The target here is a YARHG domain-containing protein from an unclassified Clostridium, and the binder is a nanobody, a single antibody domain that reaches its target through three loops, CDR1 to CDR3.

Target sequence: MAENTNTQDDYYIFPDSDSRYYTEDELRMCADEELRLGRNEIYARHGYIFGSADLNSYFQSMNWYHGYLTADQFDDSVLNEYERANLDMIKREEEWRK
Starting nanobody sequence: EVQLVESGGGLVQAGDSLRLSCTASGRLSDFKAAAWFRQAPGKEREFVSVILLYFGSTDYADSVRGRFSISADSAKNTVYLQMNSLKPEDTAVYYCAVIRRYHFGLRSGPNKYAHWGQGTQVTVSS

The predicted pose of the binder on its target:
């Protein structure tokens, strides 16, 4: 029996990444792995299929995840303005920590 | 309803090691992350370390990085903090905490965590 919870917030690292802009200060509060998983989660919500074994295993364990787009099939045009901005912010934070 | 019980605290000399344990009454696998915080007298509770339970990925406050190591044993419903090269500045009550869902900012203050242990005292004499 597979009854999911009624709220998706319990499974997302960044549940509102498609509906608001994140700030530098907020992202500075994230653990390194939160940034990595959350960045990839933005793609995962749009059906992206990951080549990396660890990411593939992680997202396959999520009830909301349904991969159907290979890297060759994925088009960034599916991402909205919030998602694009948030990806850029997350990537900048990850780079700053190197 | 989960209960967390810390143990392993004590009085040690600078340079010594201690291992803290935090045992959950429920299944640890029901949670997304477990963390250690600490509170020195007159100070606010501060982040020490976190483990993301699915991957086993870890993160640390800068003040303890390289000296402390967080781990988890799901079969025993227990989270550990191995503390090496202890300093007097590490003196504090250490608390474990867990969270059921990711809410980014796991390094932020304690308000992101819903379930806490009672704390265990660590005292490091010079």

Residues are numbered sequentially along each chain. Every structure and every outcome below is the output of a computational model judging predicted interfaces; nothing has been measured in a lab.

The site on the target combines helices and loops. Its helical part includes Glu26, Arg28, Met29, Asp32, Glu33, Glu34, Leu37, Asp54, Ser57 and Tyr58, and nearby loops add Asp9, Tyr11, Ile13, Phe14, Tyr22, Cys30 and Ala31. So there is a good deal of negative charge, broken up by greasy and aromatic patches.

The starting nanobody meets it with CDR2 and CDR3. In CDR2, Phe55 rests against target Leu37, Asp54 and Tyr58, while the side chain of Asp59 hydrogen-bonds to the backbone of target Asp32. In CDR3, Phe104 sits among target Phe14, Tyr22, Glu26 and Cys30, and Arg107 forms a salt bridge with target Asp32. Each trial below changes the template, meaning the running best design, and a change is kept only if the result is predicted to beat it.

Problem: Predict the direction in which Asp59Asn+Phe104Gly+Leu106Phe shifts affinity for the target.
Solution: Downward; affinity likely drops, and the template stays as it was. In the template, Asp59 bonds to the backbone of target Asp32, Phe104 fills a patch formed by target Phe14, Tyr22, Glu26 and Cys30, and Leu106 lies against target Glu34 while its backbone bonds to Met29 and Glu34. The model finds no trustworthy placement for the variant, so its new contacts can't be read. One plausible factor is that glycine has no side chain to replace the aromatic ring at 104, but the three changes can't be separated.

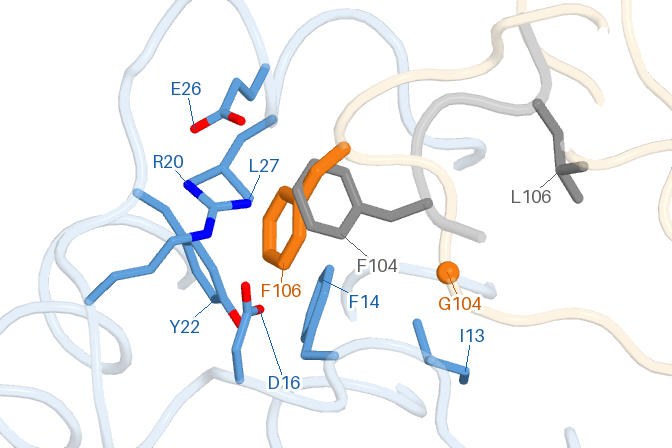
Close-up of Phe104Gly and Leu106Phe near target residues Ile13, Phe14, Tyr22, Glu26 and Leu27, with the old side chains in gray, the new ones in orange and the target's residues in blue. The close-ups each come from a single predicted structure, whose polar contacts are dashed; a bond that most other predictions lack is treated as absent in the text.

Problem: Does the Tyr54Met+Tyr102His+Phe104Thr variant show enhanced affinity over the template?
Solution: No, diminished, according to the model, so none of the three changes is kept. Tyr54 starts with a side-chain hydrogen bond to the backbone of target Ser57 and also touches Tyr58 and Ser61. Tyr102 leans on target Ile13, and Phe104 occupies its aromatic patch. The variant's pose is too uncertain to show what replaces these contacts. Threonine is smaller and more polar than phenylalanine, which probably suits that patch less well, though the other two changes may share the blame.

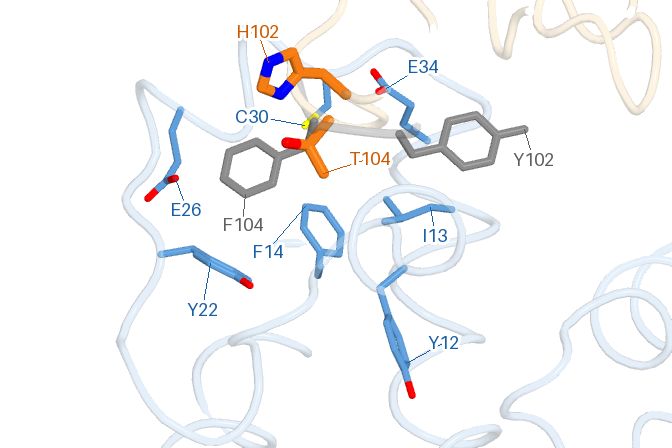
Close-up of Tyr102His and Phe104Thr near target residues Tyr12, Ile13, Phe14, Tyr22, Glu26 and Cys30.

Problem: Estimate whether Leu52Tyr+Gly105Tyr+Ser108Leu improves, impairs, or maintains binding.
Solution: Likely impairs; the prediction is plainly worse and the template is unchanged. Before the changes, Leu52 in CDR2 sits against target Glu33, the backbone of Gly105 hydrogen-bonds to target Glu34, and Ser108 touches target Met29. All three replacements are larger than what they replace. Crowding in a close-fitting interface is a reasonable guess, but the model offers no reliable pose to confirm it, and nothing here says which change matters most.

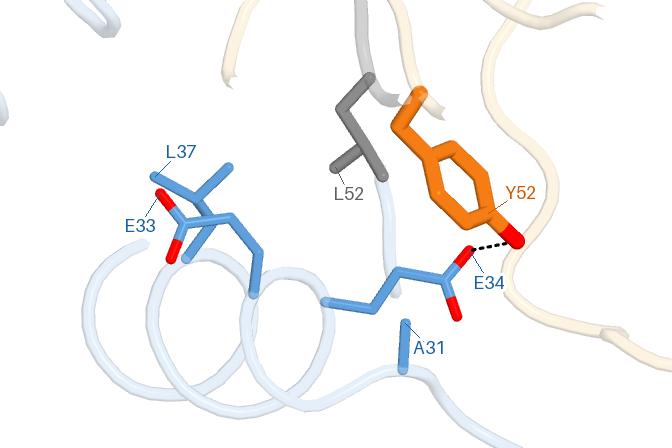
Close-up of Leu52Tyr near target residues Ala31, Glu33, Glu34 and Leu37.

Problem: I wonder if you could help me understand the effect of Arg107Phe on how well the binder recognises the target.
Solution: Recognition suffers in the prediction, and Arg107 stays. This is a single change, so the result belongs to it alone. Arg107 makes a salt bridge with target Asp32, lies along Met29, Cys30 and Ala31, and shares a backbone-to-backbone hydrogen bond with Met29. It also sits near target Arg97, a like charge that should be mildly unfavourable. Phenylalanine is uncharged and cannot form the salt bridge, which probably accounts for at least part of the loss. The variant's own contacts remain unresolved.

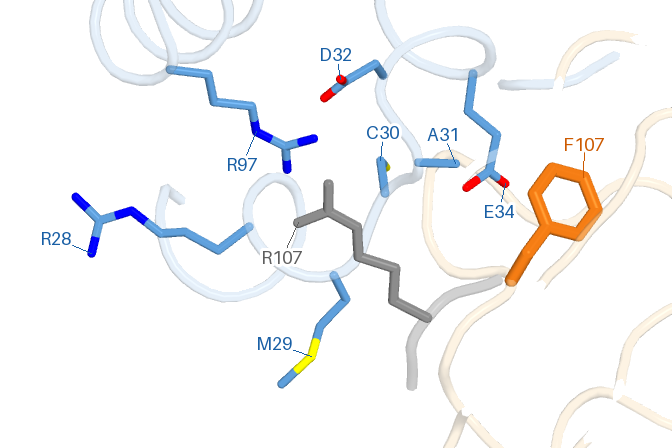
Close-up of Arg107Phe, laid onto the earlier design's pose, near target residues Arg28, Met29, Cys30, Ala31, Asp32 and Arg97.

Problem: What happens to binding if we go with Tyr54Phe+Tyr102Leu+Pro110Leu?
Solution: It improves, and by a large margin in the prediction; all three changes join the template. Phe54 gives up the tyrosine's hydrogen bond to the backbone of target Ser57 and its touch on Ser61, but still rests on Ser57 and Tyr58. Leu102 keeps Ile13 and adds target Tyr11. Residue 110 has no steady contact before or after. Elsewhere, binder Lys32 gains a salt bridge with target Asp9, Arg101 reaches Tyr11, and Phe104 reaches Leu27. The added greasy contact at 102 may help, but the gain belongs to the set, not to any one change.

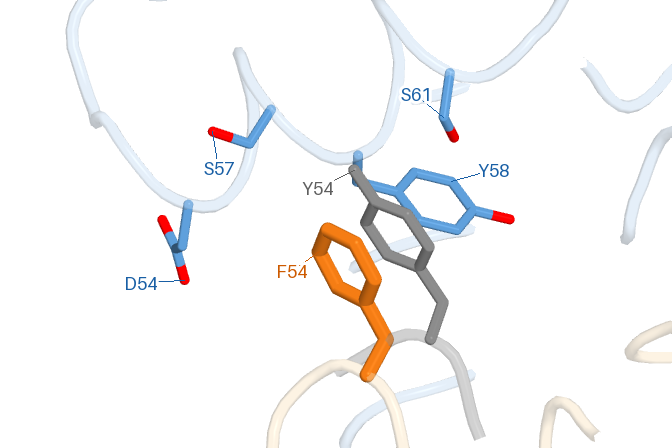
Close-up of Tyr54Phe near target residues Asp54, Ser57, Tyr58 and Ser61.

Problem: Would Arg101Lys strengthen how the binder grips the target?
Solution: Yes, it is predicted to strengthen binding, and Lys101 enters the template. The arginine forms a salt bridge with target Asp10 and lies against Tyr11; the lysine does both as well. Keeping the positive charge fits this acidic corner of the target, but that explains why little is lost, not why the design scores higher. The listed contacts don't account for the gain.

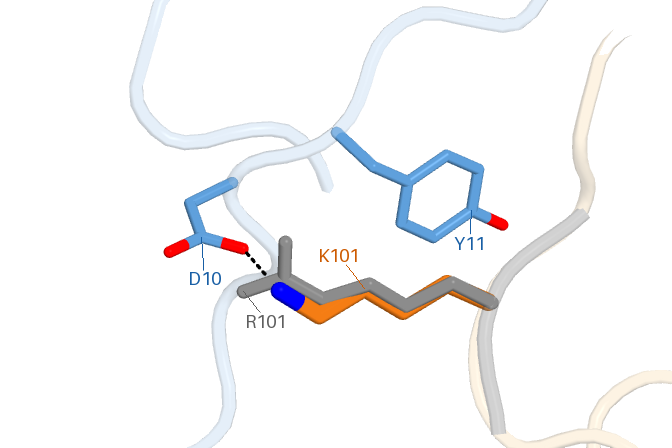
Close-up of Arg101Lys near target residues Asp10 and Tyr11.

Problem: Predict the direction in which Ile99Thr+His103Phe shifts affinity for the target.
Solution: Upward; affinity likely rises, and both changes are carried forward. Neither position does much at the interface. Residue 99 has no steady target contact as isoleucine or as threonine, and residue 103 only grazes target Ile13 and Glu34 in both versions. The salt bridge between binder Lys101 and target Asp10 even disappears. The improvement therefore isn't explained by direct contacts, and the two changes can't be told apart.

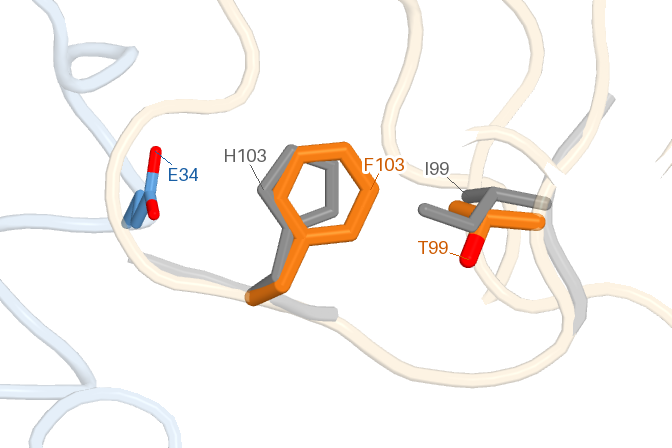
Close-up of Ile99Thr and His103Phe near target residue Glu34.

Problem: Does the Arg100Lys variant show enhanced affinity over the template?
Solution: No, comparable; the model sees no real difference, so Arg100 stays. This CDR3 residue lies at the edge of the interface, with only a glancing contact to target Tyr11, and lysine makes the same light contact. The positive charge is retained too. With so little resting on this side chain, a near-neutral result is what one would expect.

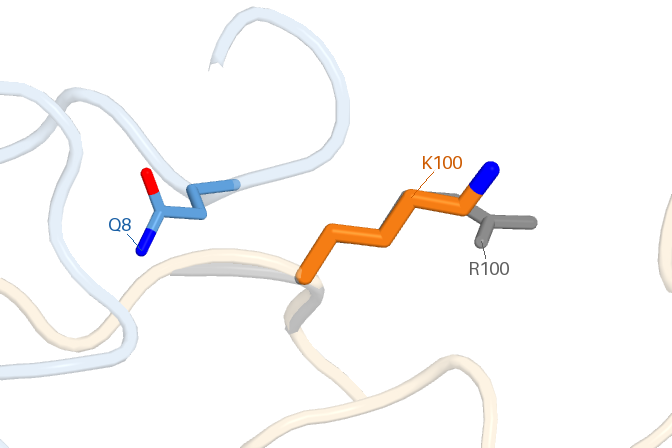
Close-up of Arg100Lys near target residue Gln8.

Problem: Estimate whether Phe55Ser improves, impairs, or maintains binding.
Solution: Likely impairs, and severely; the template keeps Phe55. This phenylalanine in CDR2 touches target Glu33, Leu37, Asp54 and Tyr58, so it covers a patch that includes both a greasy and an aromatic residue. Serine is small and polar, and probably leaves much of that patch uncovered. The model can't place the variant with confidence, but as a single change it points clearly to the importance of Phe55.

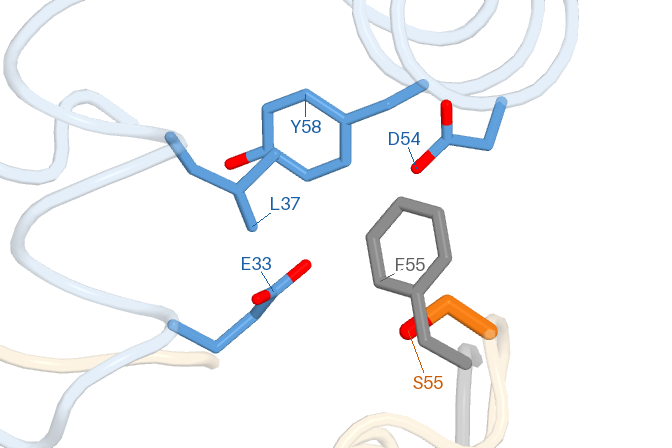
Close-up of Phe55Ser near target residues Glu33, Leu37, Asp54 and Tyr58.

Problem: I wonder if you could help me understand the effect of Arg107Val on how well the binder recognises the target.
Solution: Recognition suffers badly in the prediction, and the change is dropped. In the current template Arg107 does even more than at the start: besides the salt bridge with target Asp32, its side chain hydrogen-bonds to the backbone of target Arg28 and Cys30. Valine is shorter and has neither charge nor a polar side-chain group, so it can't supply those interactions. That loss is the likeliest reason, although no dependable pose shows what valine does instead.

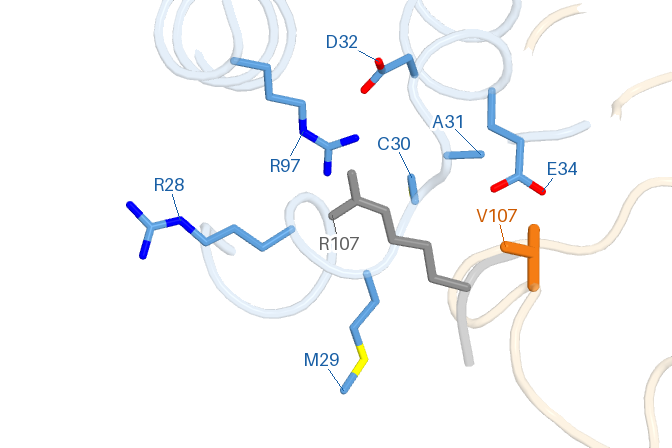
Close-up of Arg107Val near target residues Arg28, Met29, Cys30, Ala31, Asp32 and Arg97.

Problem: What happens to binding if we go with Phe55Lys+Arg107Trp+Ser108Tyr?
Solution: Binding gets much weaker in the model, and the template stands. Phe55 begins against target Leu37 and Tyr58, Arg107 holds Asp32, and Ser108 touches Met29. The variant puts a charge where there was an aromatic ring and an uncharged ring where there was a charge. Losing the Arg107 salt bridge probably contributes, but with three changes and no settled pose, the damage can't be divided among them.

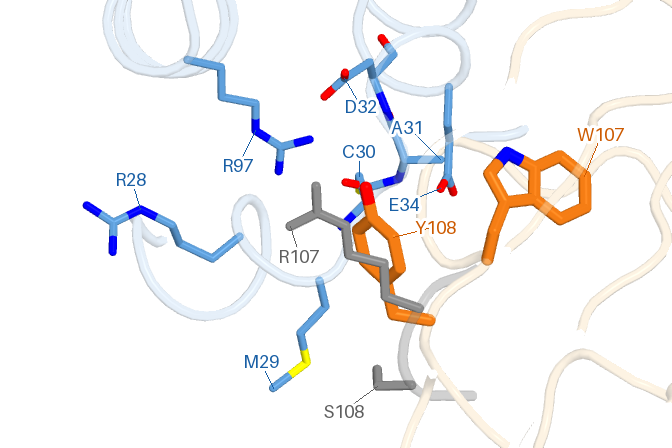
Close-up of Arg107Trp and Ser108Tyr, laid onto the earlier design's pose, near target residues Arg28, Met29, Cys30, Asp32 and Arg97.

Problem: Would Gly105Leu+Arg107Leu strengthen how the binder grips the target?
Solution: No, it is predicted to weaken the grip greatly, so neither change is kept. Gly105 contributes a backbone hydrogen bond to target Glu34, and Arg107 contributes its salt bridge with Asp32 along with its hydrogen bonds. Leucine at 107 is greasy but uncharged, so the salt bridge must go, which likely hurts. Whether the added bulk at 105 also costs something can't be judged from this pair, whose pose the model leaves open.

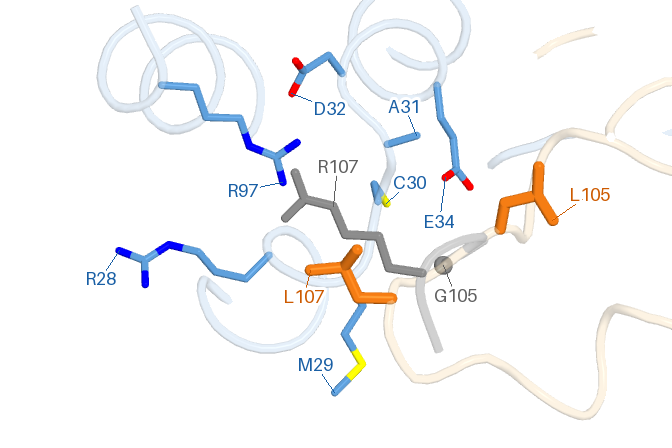
Close-up of Gly105Leu and Arg107Leu, laid onto the earlier design's pose, near target residues Arg28, Met29, Cys30, Asp32 and Glu34.

Problem: Predict the direction in which Asp59Tyr+Arg100Tyr shifts affinity for the target.
Solution: Downward; affinity likely drops a long way, and the template is untouched. Asp59 lies against target Ala31 and Asp32 and hydrogen-bonds to the backbone of Asp32, despite the nearby like charge on that residue's side chain. Arg100 only brushes Tyr11. Tyrosine at 59 is much bulkier than aspartate and may not fit the same space, but the variant's placement is uncertain and the two changes were made together.

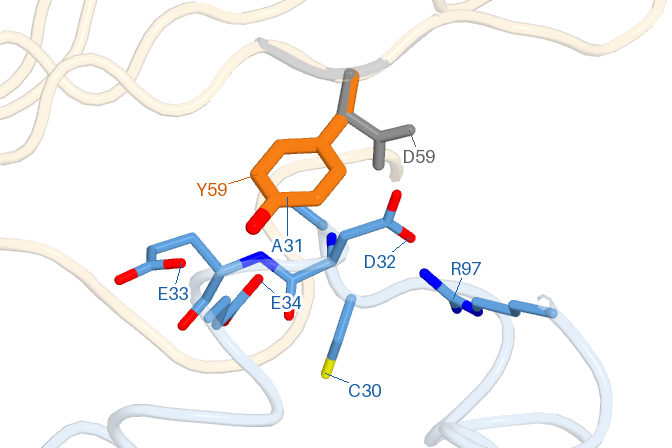
Close-up of Asp59Tyr, laid onto the earlier design's pose, near target residues Cys30, Ala31, Asp32, Glu33 and Arg97.

Problem: Does the Asp59Glu+Phe104Trp+Leu106Ile variant show enhanced affinity over the template?
Solution: No, strongly diminished in the prediction, so all three changes are set aside. This time the pose is readable. Glu59 keeps the aspartate's contacts and adds a salt bridge with target Arg97. Trp104 keeps Phe14, Tyr22 and Glu26 and gains Ile13 and Met29, but loses Leu27 and Cys30. Ile106 loses its backbone bond to Met29 and its contact with Ala31, and binder Arg107 loses its salt bridge with Asp32. Those losses may outweigh the gains, though no single change can be blamed.

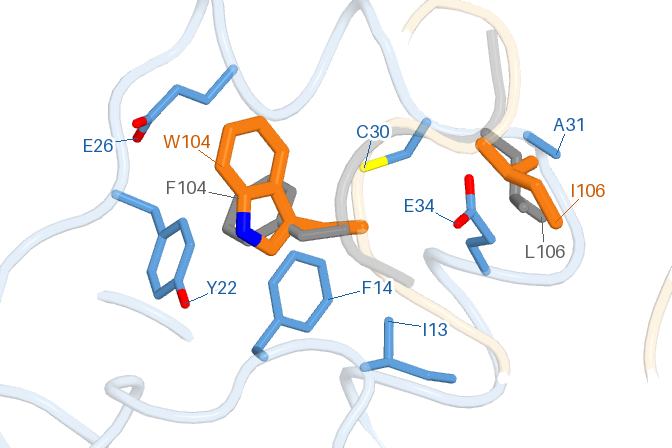
Close-up of Phe104Trp and Leu106Ile near target residues Ile13, Phe14, Tyr22, Glu26, Cys30, Ala31 and Glu34.

Problem: Estimate whether Arg100Asn improves, impairs, or maintains binding.
Solution: Likely maintains; the prediction barely moves and Arg100 remains. Asparagine is shorter and uncharged, yet it makes the same faint contact with target Tyr11 as the arginine does. The simplest inference is that neither the length nor the charge of this side chain matters much at the edge of the interface.

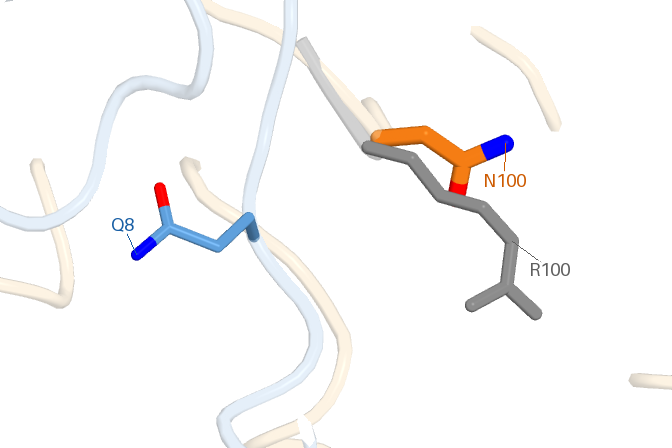
Close-up of Arg100Asn near target residue Gln8.

Problem: I wonder if you could help me understand the effect of Gly105Tyr on how well the binder recognises the target.
Solution: Recognition suffers severely in the prediction, and Gly105 stays. On paper the tyrosine looks busy: it keeps the backbone hydrogen bond to target Glu34, adds a hydrogen bond to Glu26, and touches Glu26 and Met29. But neighbouring Leu106 loses its backbone-to-backbone bond with Met29, and binder Lys32 loses its contact with Tyr11. A likely reading is that the bulky side chain disturbs its surroundings, so new contacts don't make up for it.

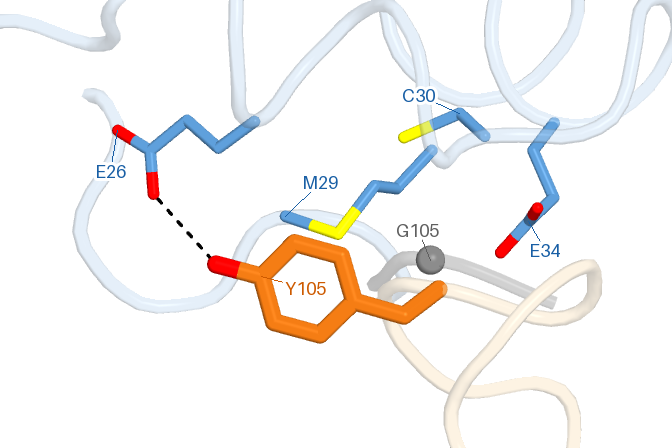
Close-up of Gly105Tyr near target residues Glu26, Met29, Cys30 and Glu34.

Problem: What happens to binding if we go with Lys32Asn+Lys101Pro?
Solution: It gets far weaker in the model, and both lysines are retained. Lys32, in CDR1, forms a salt bridge with target Asp9 and lies against Tyr11; Lys101 also touches Tyr11. Both replacements are uncharged, which removes positive charge from a part of the target rich in aspartate. That is a sensible partial explanation, but the pose is unresolved and the pair can't be split.

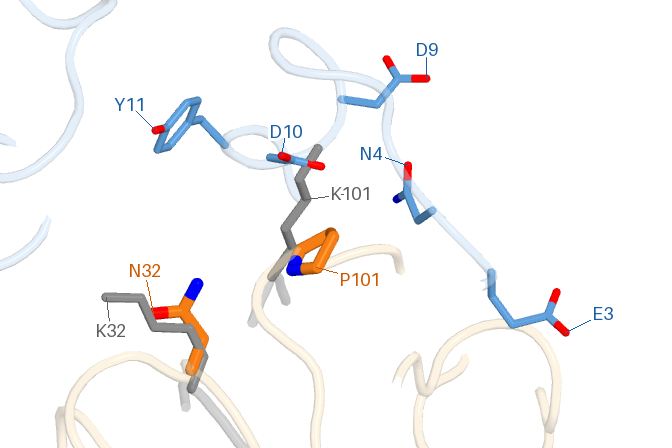
Close-up of Lys32Asn and Lys101Pro near target residues Glu3, Asn4, Asp9, Asp10 and Tyr11.

Problem: Would Ser57Tyr strengthen how the binder grips the target?
Solution: No, binding is predicted to stay roughly where it was, so Ser57 remains. The serine touches target Glu33; the tyrosine does too, and adds a hydrogen bond to Asp54. Binder Arg65 also gains a salt bridge with Asp32, and the backbone of Leu102 gains a hydrogen bond to Tyr11, while Lys32 loses its contact with Tyr11. The contacts don't show why these additions bring no overall benefit, but the position evidently tolerates a large side chain.

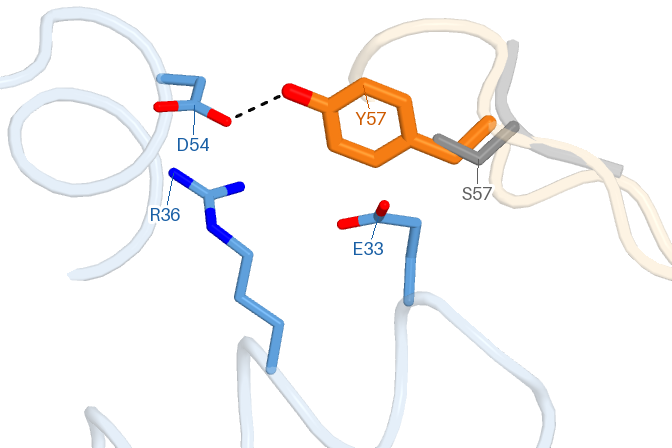
Close-up of Ser57Tyr near target residues Glu33, Arg36 and Asp54.

The best design overall is the template reached with Ile99Thr+His103Phe. It differs from the starting nanobody by those two changes plus Tyr54Phe, Arg101Lys, Tyr102Leu and Pro110Leu, and it is predicted to bind far better than the start.

Final nanobody sequence: EVQLVESGGGLVQAGDSLRLSCTASGRLSDFKAAAWFRQAPGKEREFVSVILLFFGSTDYADSVRGRFSISADSAKNTVYLQMNSLKPEDTAVYYCAVTRKLFFGLRSGLNKYAHWGQGTQVTVSS

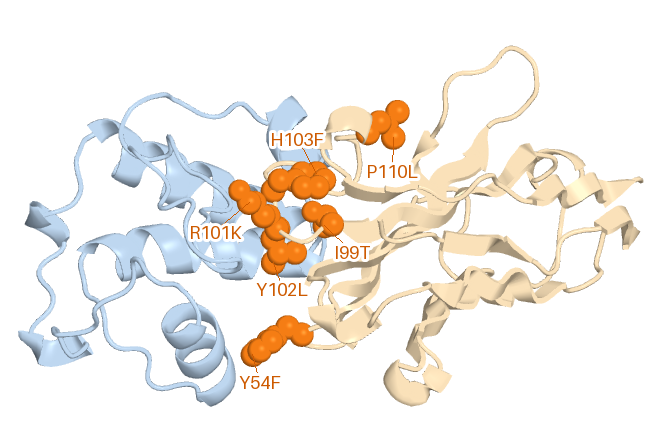
The whole final complex, with the target in pale blue, the binder in pale orange and the side chains that differ from the start shown as orange spheres.

What does this target want from a binder? The predictions favor an arginine at 107 above all. Phenylalanine and valine each fail there alone, and tryptophan and leucine fail in combinations. All four lack the charge that pairs with target Asp32.

They also favor a broad aromatic side chain at 55, against target Leu37 and Tyr58: serine alone is very costly, and lysine fails in company. Phe104 looks well suited to the patch around target Phe14 and Tyr22, since glycine, threonine and tryptophan all appear in losing sets, but it was never tested alone. At 105, glycine is the safe choice. Tyrosine alone does great harm even while making new contacts, and the larger residues tried there in combinations fare badly too.

Asp59 and Leu106 are best left alone, with the caution that each was changed only alongside others. Near target Asp9 and Asp10, positive charge seems welcome: lysine at 101 is predicted to beat arginine, and losing the lysines at 32 and 101 together is very harmful. Phenylalanine at 54 and leucine at 102 belong to the set that brought the largest gain, though their separate shares are unknown.

Other positions are more forgiving. Residue 100 accepts lysine or asparagine, and 57 accepts tyrosine, without a clear gain or loss. The changes at 99 and 103 help as a pair for reasons the contacts don't reveal. The broad advice is to protect the charged anchor at 107 and the aromatic one at 55, keep bulk away from 105, and not to assume that more contacts mean a better predicted binder.